The target is a DUF2281 domain-containing protein from Dyella, possibly just one domain of it. Its largely helical binding site includes His58, Val60, Trp61 and Tyr76, along with charged residues such as Arg52, Arg67 and Glu73. Every structure and binding effect here is computed, not measured.

Target sequence: MDQDALYTKAVRLREILNDLSPSSEAAQTLLAAIGPLLERAISREVSAPLERHMPGGHMVWVEESLRDFPELEEAYAQFQNEILGGR

The binder is a nanobody, which starts as: QVQLVESGGGLVQAGGSLRLSCAASGRTSSIDIMGWFRQAPGKERESVAAIDVDDGSAHYADSVKGRFTISRDNSKNTVYLQMNSLKPEDTAVYYCAARSRDNTYGVRSIDYWGQGTQVTVSS

Predicted starting complex, target first:
């Protein structure tokens, strides 16, 4: 897990979620679920890869309106891969 | 390998209830998400509900919110879909789905599918 890559990916994902939240309840819900983890990553407080799961993945599975935002889905995937240690 | 086996489908009157079960077997320790999808004849497969295996939180498609409940029995690697207030438009083949935490690509990727169970809601 690369701390600089994790920071960059967390900032990008937060930026996209913040941009979408005024017009998307789905984005607001996802931001609420993963926001605390994003802030930990941005503050460099994630010292090891997550062992269990990344929150919010099941929301992405079910929330069809998020399909309209491929940039969000890509940023989510990049952050997920980094914080799980590329597992 | 993980195998998913659905059960509990059938014919029910509108307004009725059914409970679907999905039993997971094999290398289930890597699974981080389980959920239900459905496909009506001539339509695209759509998501219904999903559950986070670790914390138990659930998310639902708008069309089923308030009527369907997904739950999990941690001791049995089994996921349930309680379907209440069923409508004819809920008629579909329902599929259990699971994702491995080892999957590093595709936020919507699904590693395992069940064979499906038919739910028919008559008016």
């Amino acid at each position: 897990m690369d701390q600089d890559a994790l920071y960059t990916k967390a900032v990008r994902l937060r930026e996209i979620l913040n941009d979408l939240s005024p017009s998307s309840e789905a984005a607001q819900t996802l931001l609420a679920a993963i926001g605390p983890l994003l802030e930990r990553a941005i503050s460099r407080e994630v010292s090891a890869p997550l062992e269990r799961h990344m929150p919010g993945g099941h929301m992405v599975w079910v929330e069809e309106s998020l399909r309209d935002f491929p940039e969000l889905e890509e940023a989510y995937a990049q952050f997920q891969n980094e914080i799980l240690g590329g597992r | 390998q993980v195998q998913l086996v659905e059960s509990g489908g059938g014919l029910v009157q509108a307004g009725g209830s059914l409970r679907l079960s999905c039993a997971a077997s094999g290398r289930t320790s890597s699974i981080d998400i389980m959920g239900w999808f459905r496909q009506a004849p001539g339509k695209e497969r759509e998501s219904v509900a999903a559950i986070d295996v670790d914390d138990g939180s659930a998310h639902y498609a708008d069309s089923v919110k308030g009527r369907f409940t997904i739950s999990r029995d941690n001791s049995k690697n089994t996921v349930y879909l309680q379907m209440n207030s069923l409508k004819p438009e809920d008629t579909a083949v329902y599929y259990c789905a699971a994702r491995s935490r080892d999957n590093t690509y595709g936020v919507r990727s699904i590693d395992y599918w069940g064979q499906g169970t038919q739910v028919t809601v008559s008016s």

Numbering runs sequentially along each chain rather than by an antibody scheme. Each round mutates the working design, the best nanobody so far, which stays unchanged unless the new version ranks higher.

## Round 1

In CDR3, Asp102 grazes the target's Arg87, Thr104 rests against it, and Ile110 touches target Trp61. What follows from Asp102 to Asn, Thr104 to Asn and Ile110 to Phe?

The trio ranks lower. The nanobody cannot be placed reliably, so the contacts offer no explanation.

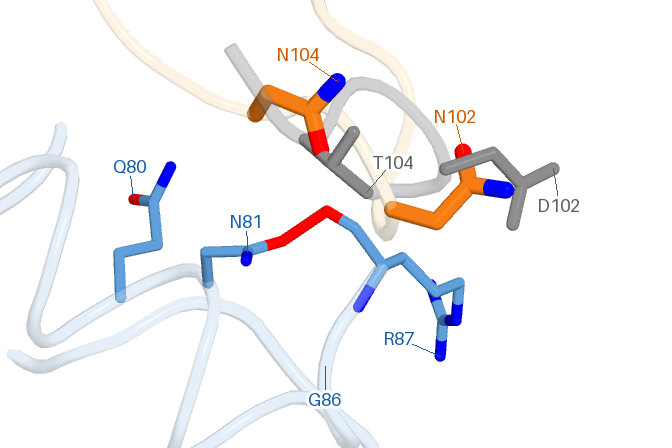
Thr104 to Asn and Asp102 to Asn near target Gln80, Asn81 and Arg87, with old side chains gray, new ones orange and target residues blue. The close-ups each come from a single predicted structure, whose polar contacts are dashed; the text counts only contacts that most of the models share.

## Round 2

Ala98 in CDR3 only brushes target Trp61. How does Ala98 to Gly fare?

Predicted binding is essentially unchanged, and Ala98 stays. Glycine is just as peripheral, suggesting that the methyl group contributes little.

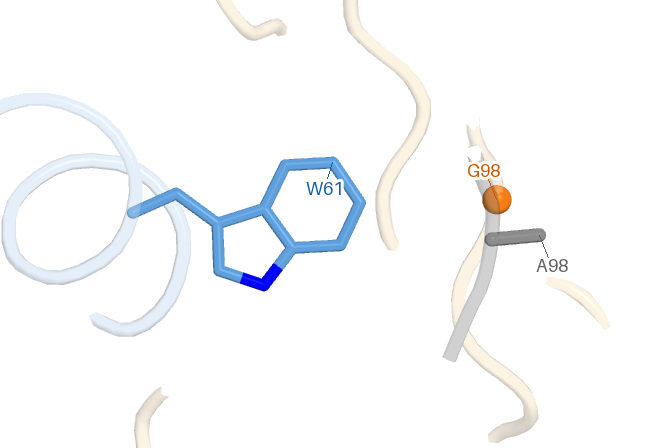
Ala98 to Gly beside target Trp61.

## Round 3

In CDR3, Val107 lies against target Val60, Glu73, Tyr76 and Ala77, while Ser109 grazes Trp61 and Ile110 leans on it. What about Val107 to Phe, Ser109 to Glu and Ile110 to Val?

This is a predicted gain, and all three enter the working design. Phe107 leaves Ala77 but also reaches the target's Leu66, Arg67 and Leu72, while the other two positions keep similar contacts. The ring plausibly fills this partly hydrophobic pocket better, though its share is not isolated.

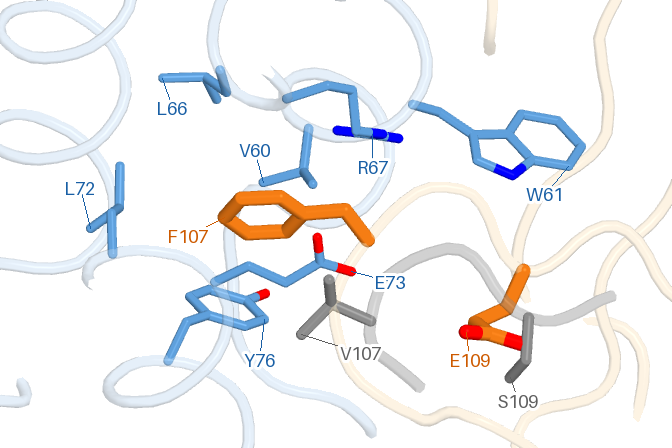
Val107 to Phe and Ser109 to Glu among target Val60, Trp61, Leu66, Arg67 and Tyr76.

## Round 4

Asp52 in CDR2 hydrogen-bonds to target His53 and touches His58. How does Asp52 to Arg compare?

It is predicted to diminish binding. Arginine keeps the His58 contact but loses the hydrogen bond; a long, positive side chain may suit these histidines less than a short acid.

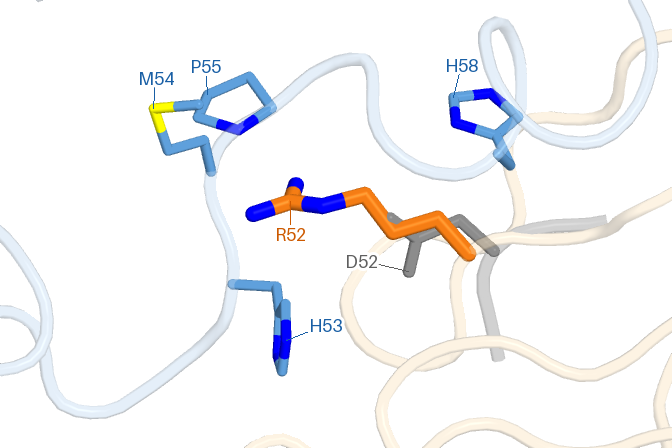
Nanobody Asp52 to Arg beside target His53 and His58.

## Round 5

Gly35 in CDR1 makes scant contact with target Trp61. What does Gly35 to Ile do?

The mutant ranks lower. Isoleucine meets Trp61, but the nanobody's Phe37 loses its own contact with that ring, so the added bulk probably disturbs an existing fit.

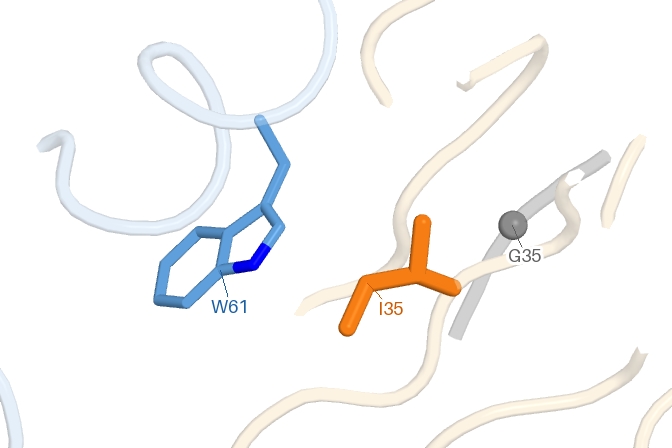
Gly35 to Ile beside target Trp61.

## Round 6

Arg108 in CDR3 forms a salt bridge with target Glu64 and lies against the like-charged Arg67. What happens with Arg108 to Glu?

The reversal is predicted to boost binding and is carried forward. Glu108 touches target Gly57, hydrogen-bonds to Tyr76, and bonds through its backbone to Trp61 and Arg67. These contacts, with relief from repulsion, likely outweigh the lost salt bridge.

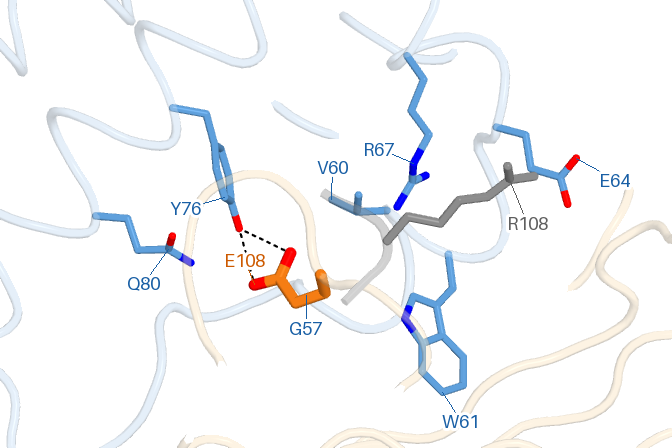
Arg108 to Glu among target Trp61, Glu64, Arg67 and Tyr76.

## Round 7

In CDR3, Tyr105 touches target Ala77, Phe107 occupies the pocket by Val60, and Glu108 bonds to Tyr76. How do Tyr105 to Phe, Phe107 to Val and Glu108 to Arg fare?

Together they bring a predicted loss. Phe105 has no stable partner, Val107 reaches less of the pocket, and Arg108 again faces target Arg67, despite a salt bridge to Glu73. The two reversions are the likely cause.

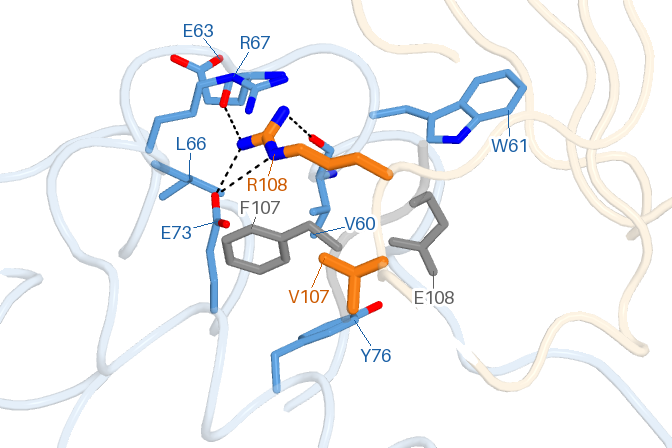
Glu108 to Arg and Phe107 to Val near target Val60, Arg67, Glu73 and Tyr76.

## Round 8

The backbone of Gly106 in CDR3 hydrogen-bonds to target Gln80. What comes of Gly106 to Arg?

It ranks lower. Arginine gains a salt bridge to target Glu73, but the Gln80 bond disappears, suggesting that the loop needs glycine's small size or flexibility.

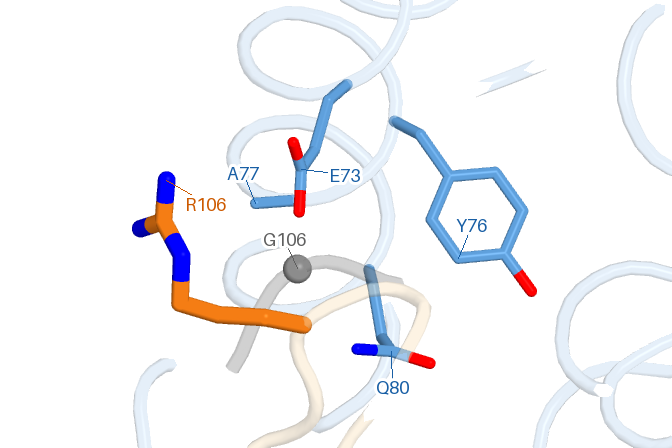
Gly106 to Arg near target Glu73 and Gln80.

## Round 9

Ile51 in CDR2 grazes target His58, Phe107 sits in its pocket, and Glu109 lies near the like-charged target Glu73. What of Ile51 to Leu, Phe107 to Trp and Glu109 to Leu?

The predicted loss is large. Trp107 keeps most pocket contacts but loses target Arg67, both leucines stay peripheral, and framework Ser47 lets go of a hydrogen bond to target Glu64. Tryptophan may be too bulky, but no mutation can be singled out.

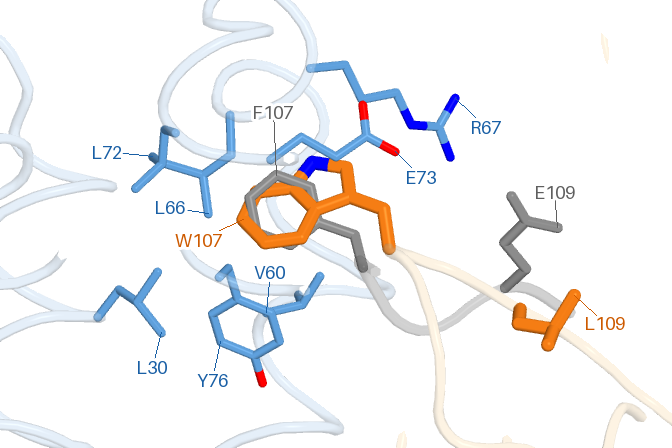
Phe107 to Trp and Glu109 to Leu near target Val60, Leu66, Arg67 and Glu73.

## Round 10

Given the marginal contact of Ile51 with target His58, what does Ile51 to Leu do alone?

Binding is predicted to diminish, though less than with the trio. Leucine is equally marginal, but hydrogen bonds from nanobody Ser57 to target His58 and from Glu108 to target Tyr76 are lost. Isoleucine may support the binding loops indirectly.

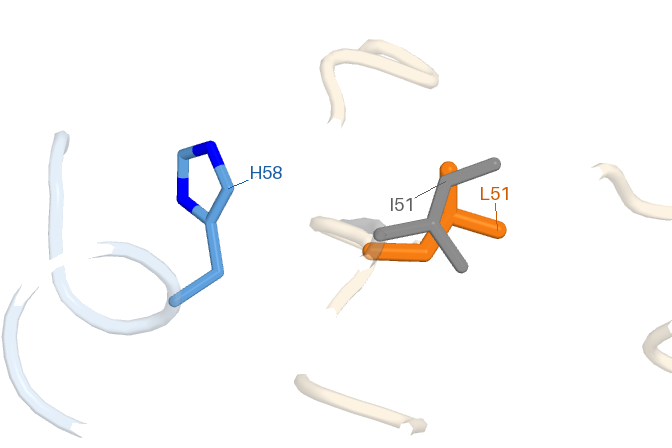
Ile51 to Leu near target His58.

## Round 11

Ala97, at the base of CDR3, sits against target Trp61. How does Ala97 to Met compare?

It ranks far lower, and no dependable binding arrangement emerges. Methionine plausibly crowds the space that Trp61 needs.

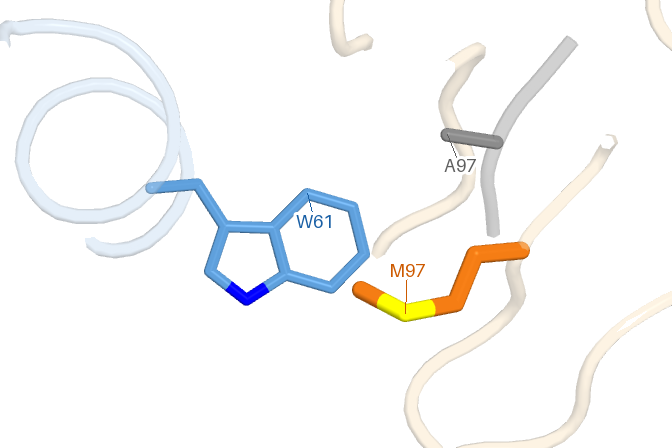
Ala97 to Met beside target Trp61.

## Round 12

With Gly106 bonding through its backbone to target Gln80, what follows from Gly106 to Val?

The result is a predicted loss. Valine holds no lasting target contact. Like arginine, it forfeits the Gln80 bond, which again points to a need for glycine.

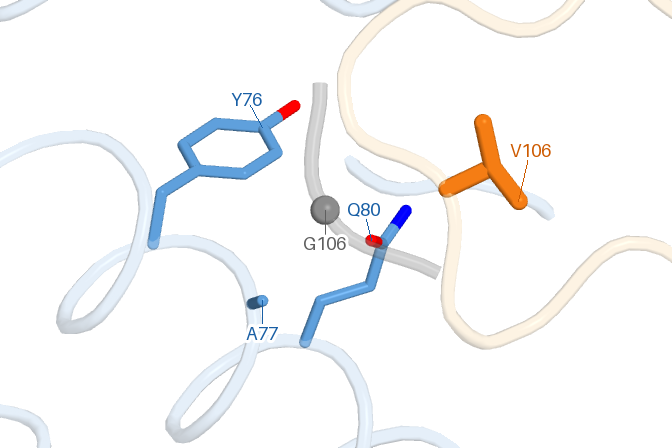
Gly106 to Val near target Tyr76, Ala77 and Gln80.

## Round 13

Nanobody Asp52 engages target His53 and His58, Tyr105 touches target Ala77, and Glu109 neighbors target Glu73. What about Asp52 to Glu, Tyr105 to Leu and Glu109 to Asp?

The combination is predicted to diminish binding sharply. Glu52 retains both histidines, Leu105 meets target Gln80, Asn81 and Arg87, and the Asp109 backbone bonds to target Trp61. Nanobody Ser47 and Ser57 each lose a backbone hydrogen bond, but the contacts do not explain so large a drop.

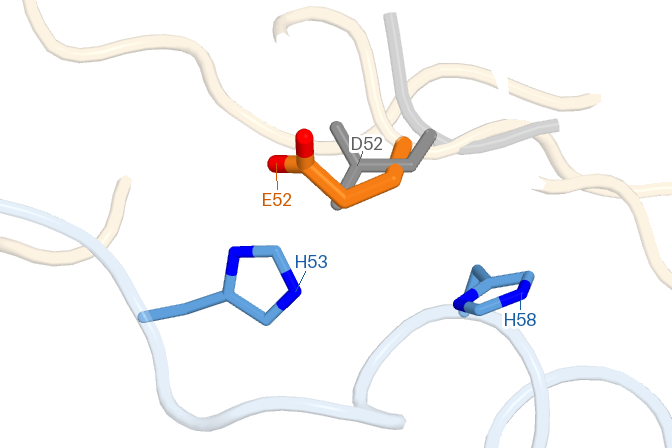
Asp52 to Glu beside target His53 and His58.

## Round 14

Ile33 in CDR1 spans target Gly57, His58 and Trp61. Ala58 in CDR2 brushes target His58, and Thr104 now touches target Gln80. How do Ile33 to Val, Ala58 to Leu and Thr104 to Ile fare?

They rank far lower, leaving the nanobody's placement uncertain. Trimming the central Ile33 could loosen the fit, but either other mutation might be responsible.

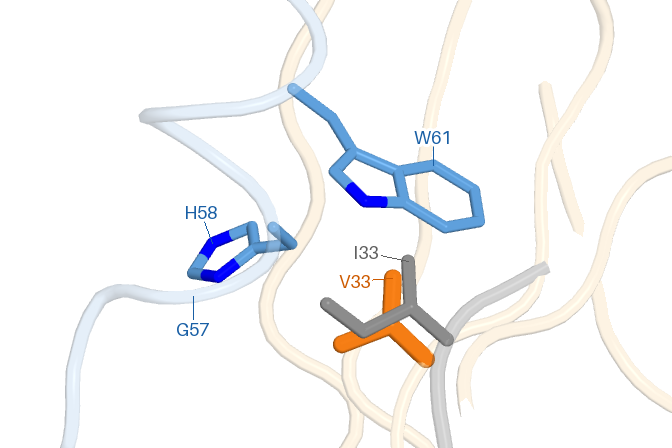
Ile33 to Val beside target Gly57, His58 and Trp61.

## Round 15

Tyr105 rests against target Ala77. What does Tyr105 to Lys do?

It brings a predicted loss. Lysine only skims target Gln80, and nanobody Asp54 loses a salt bridge to target Arg52. A ring at 105 may help shape CDR3, though the contacts leave this unclear.

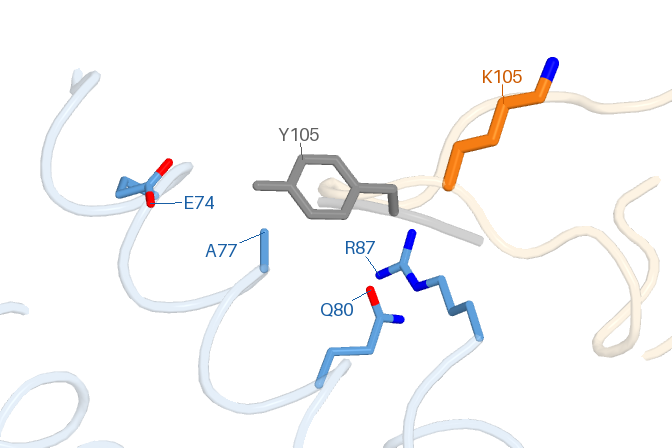
Tyr105 to Lys near target Ala77, Gln80 and Arg87.

## Round 16

Asp32 in CDR1 touches target His53 and hydrogen-bonds to it. How does Asp32 to Tyr compare?

It ranks higher and joins the working design. Tyrosine lies against His53 without the hydrogen bond, which nanobody Asp54 now supplies, while losing its salt bridge to target Arg52. An aromatic face probably suits the histidine ring.

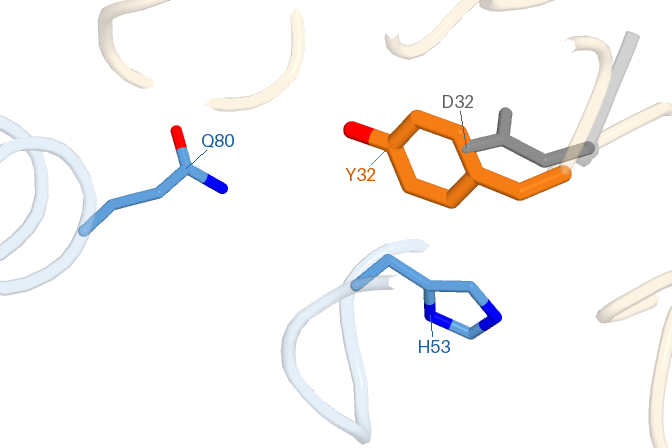
Asp32 to Tyr with target His53 and Gln80.

## Round 17

In CDR3, Arg101 hydrogen-bonds to the backbone of target Arg52, Tyr105 now touches target Asn81 and Arg87, and Phe107 occupies its pocket. What comes of Arg101 to Ile, Tyr105 to Phe and Phe107 to Tyr?

These are predicted to boost binding, and all are kept. Ile101 lies along target Arg52, which gains bonds to the backbones of nanobody Ser29 and Ile31 and regains the Asp54 salt bridge. Tyr107 adds a hydrogen bond to the target's Leu66 backbone, while Phe105 has no consistent contact. Removing a positive charge near Arg52 and adding a hydroxyl at 107 may both help, but neither is tested alone.

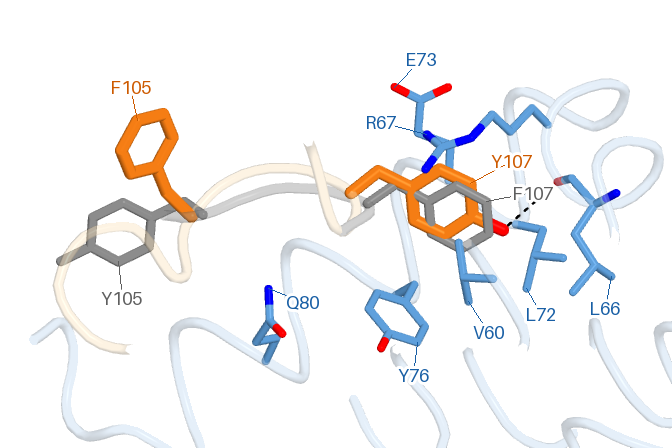
Phe107 to Tyr and Tyr105 to Phe near target Leu66, Arg67, Tyr76 and Gln80.

## What the target wants

The design from round 17 is the best overall, ranking far higher than the start, with a confidently predicted interface.

Final sequence: QVQLVESGGGLVQAGGSLRLSCAASGRTSSIYIMGWFRQAPGKERESVAAIDVDDGSAHYADSVKGRFTISRDNSKNTVYLQMNSLKPEDTAVYYCAARSIDNTFGYEEVDYWGQGTQVTVSS

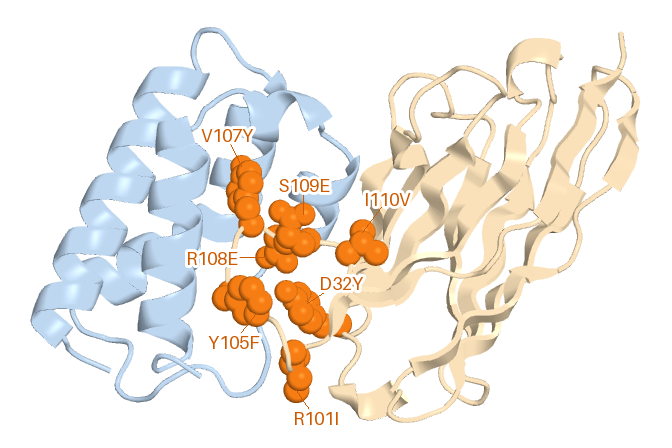
The final complex, with the target pale blue, the nanobody pale orange and side chains that differ from the start as orange spheres.

The predictions favor a close fit around target Trp61, made by nanobody Ile33, Phe37, Ala50, Ala97, Arg99 and Val110, with framework Ser47 hydrogen-bonding nearby. The pocket by target Val60, Arg67 and Tyr76 appears to prefer phenylalanine or tyrosine at nanobody position 107, flanked by glycine at 106 and glutamate at 108. Around target Arg52, His53 and His58, the favored nanobody has tyrosine at 32, aspartate at 52 and 54 and, less certainly, a hydrophobic residue at 101.

The predictions argue against added bulk at nanobody positions 35 and 97, replacing Gly106, leucine at 51, and positive side chains at 52, 105 and 108. A new contact or salt bridge can still come with a predicted loss when it displaces others.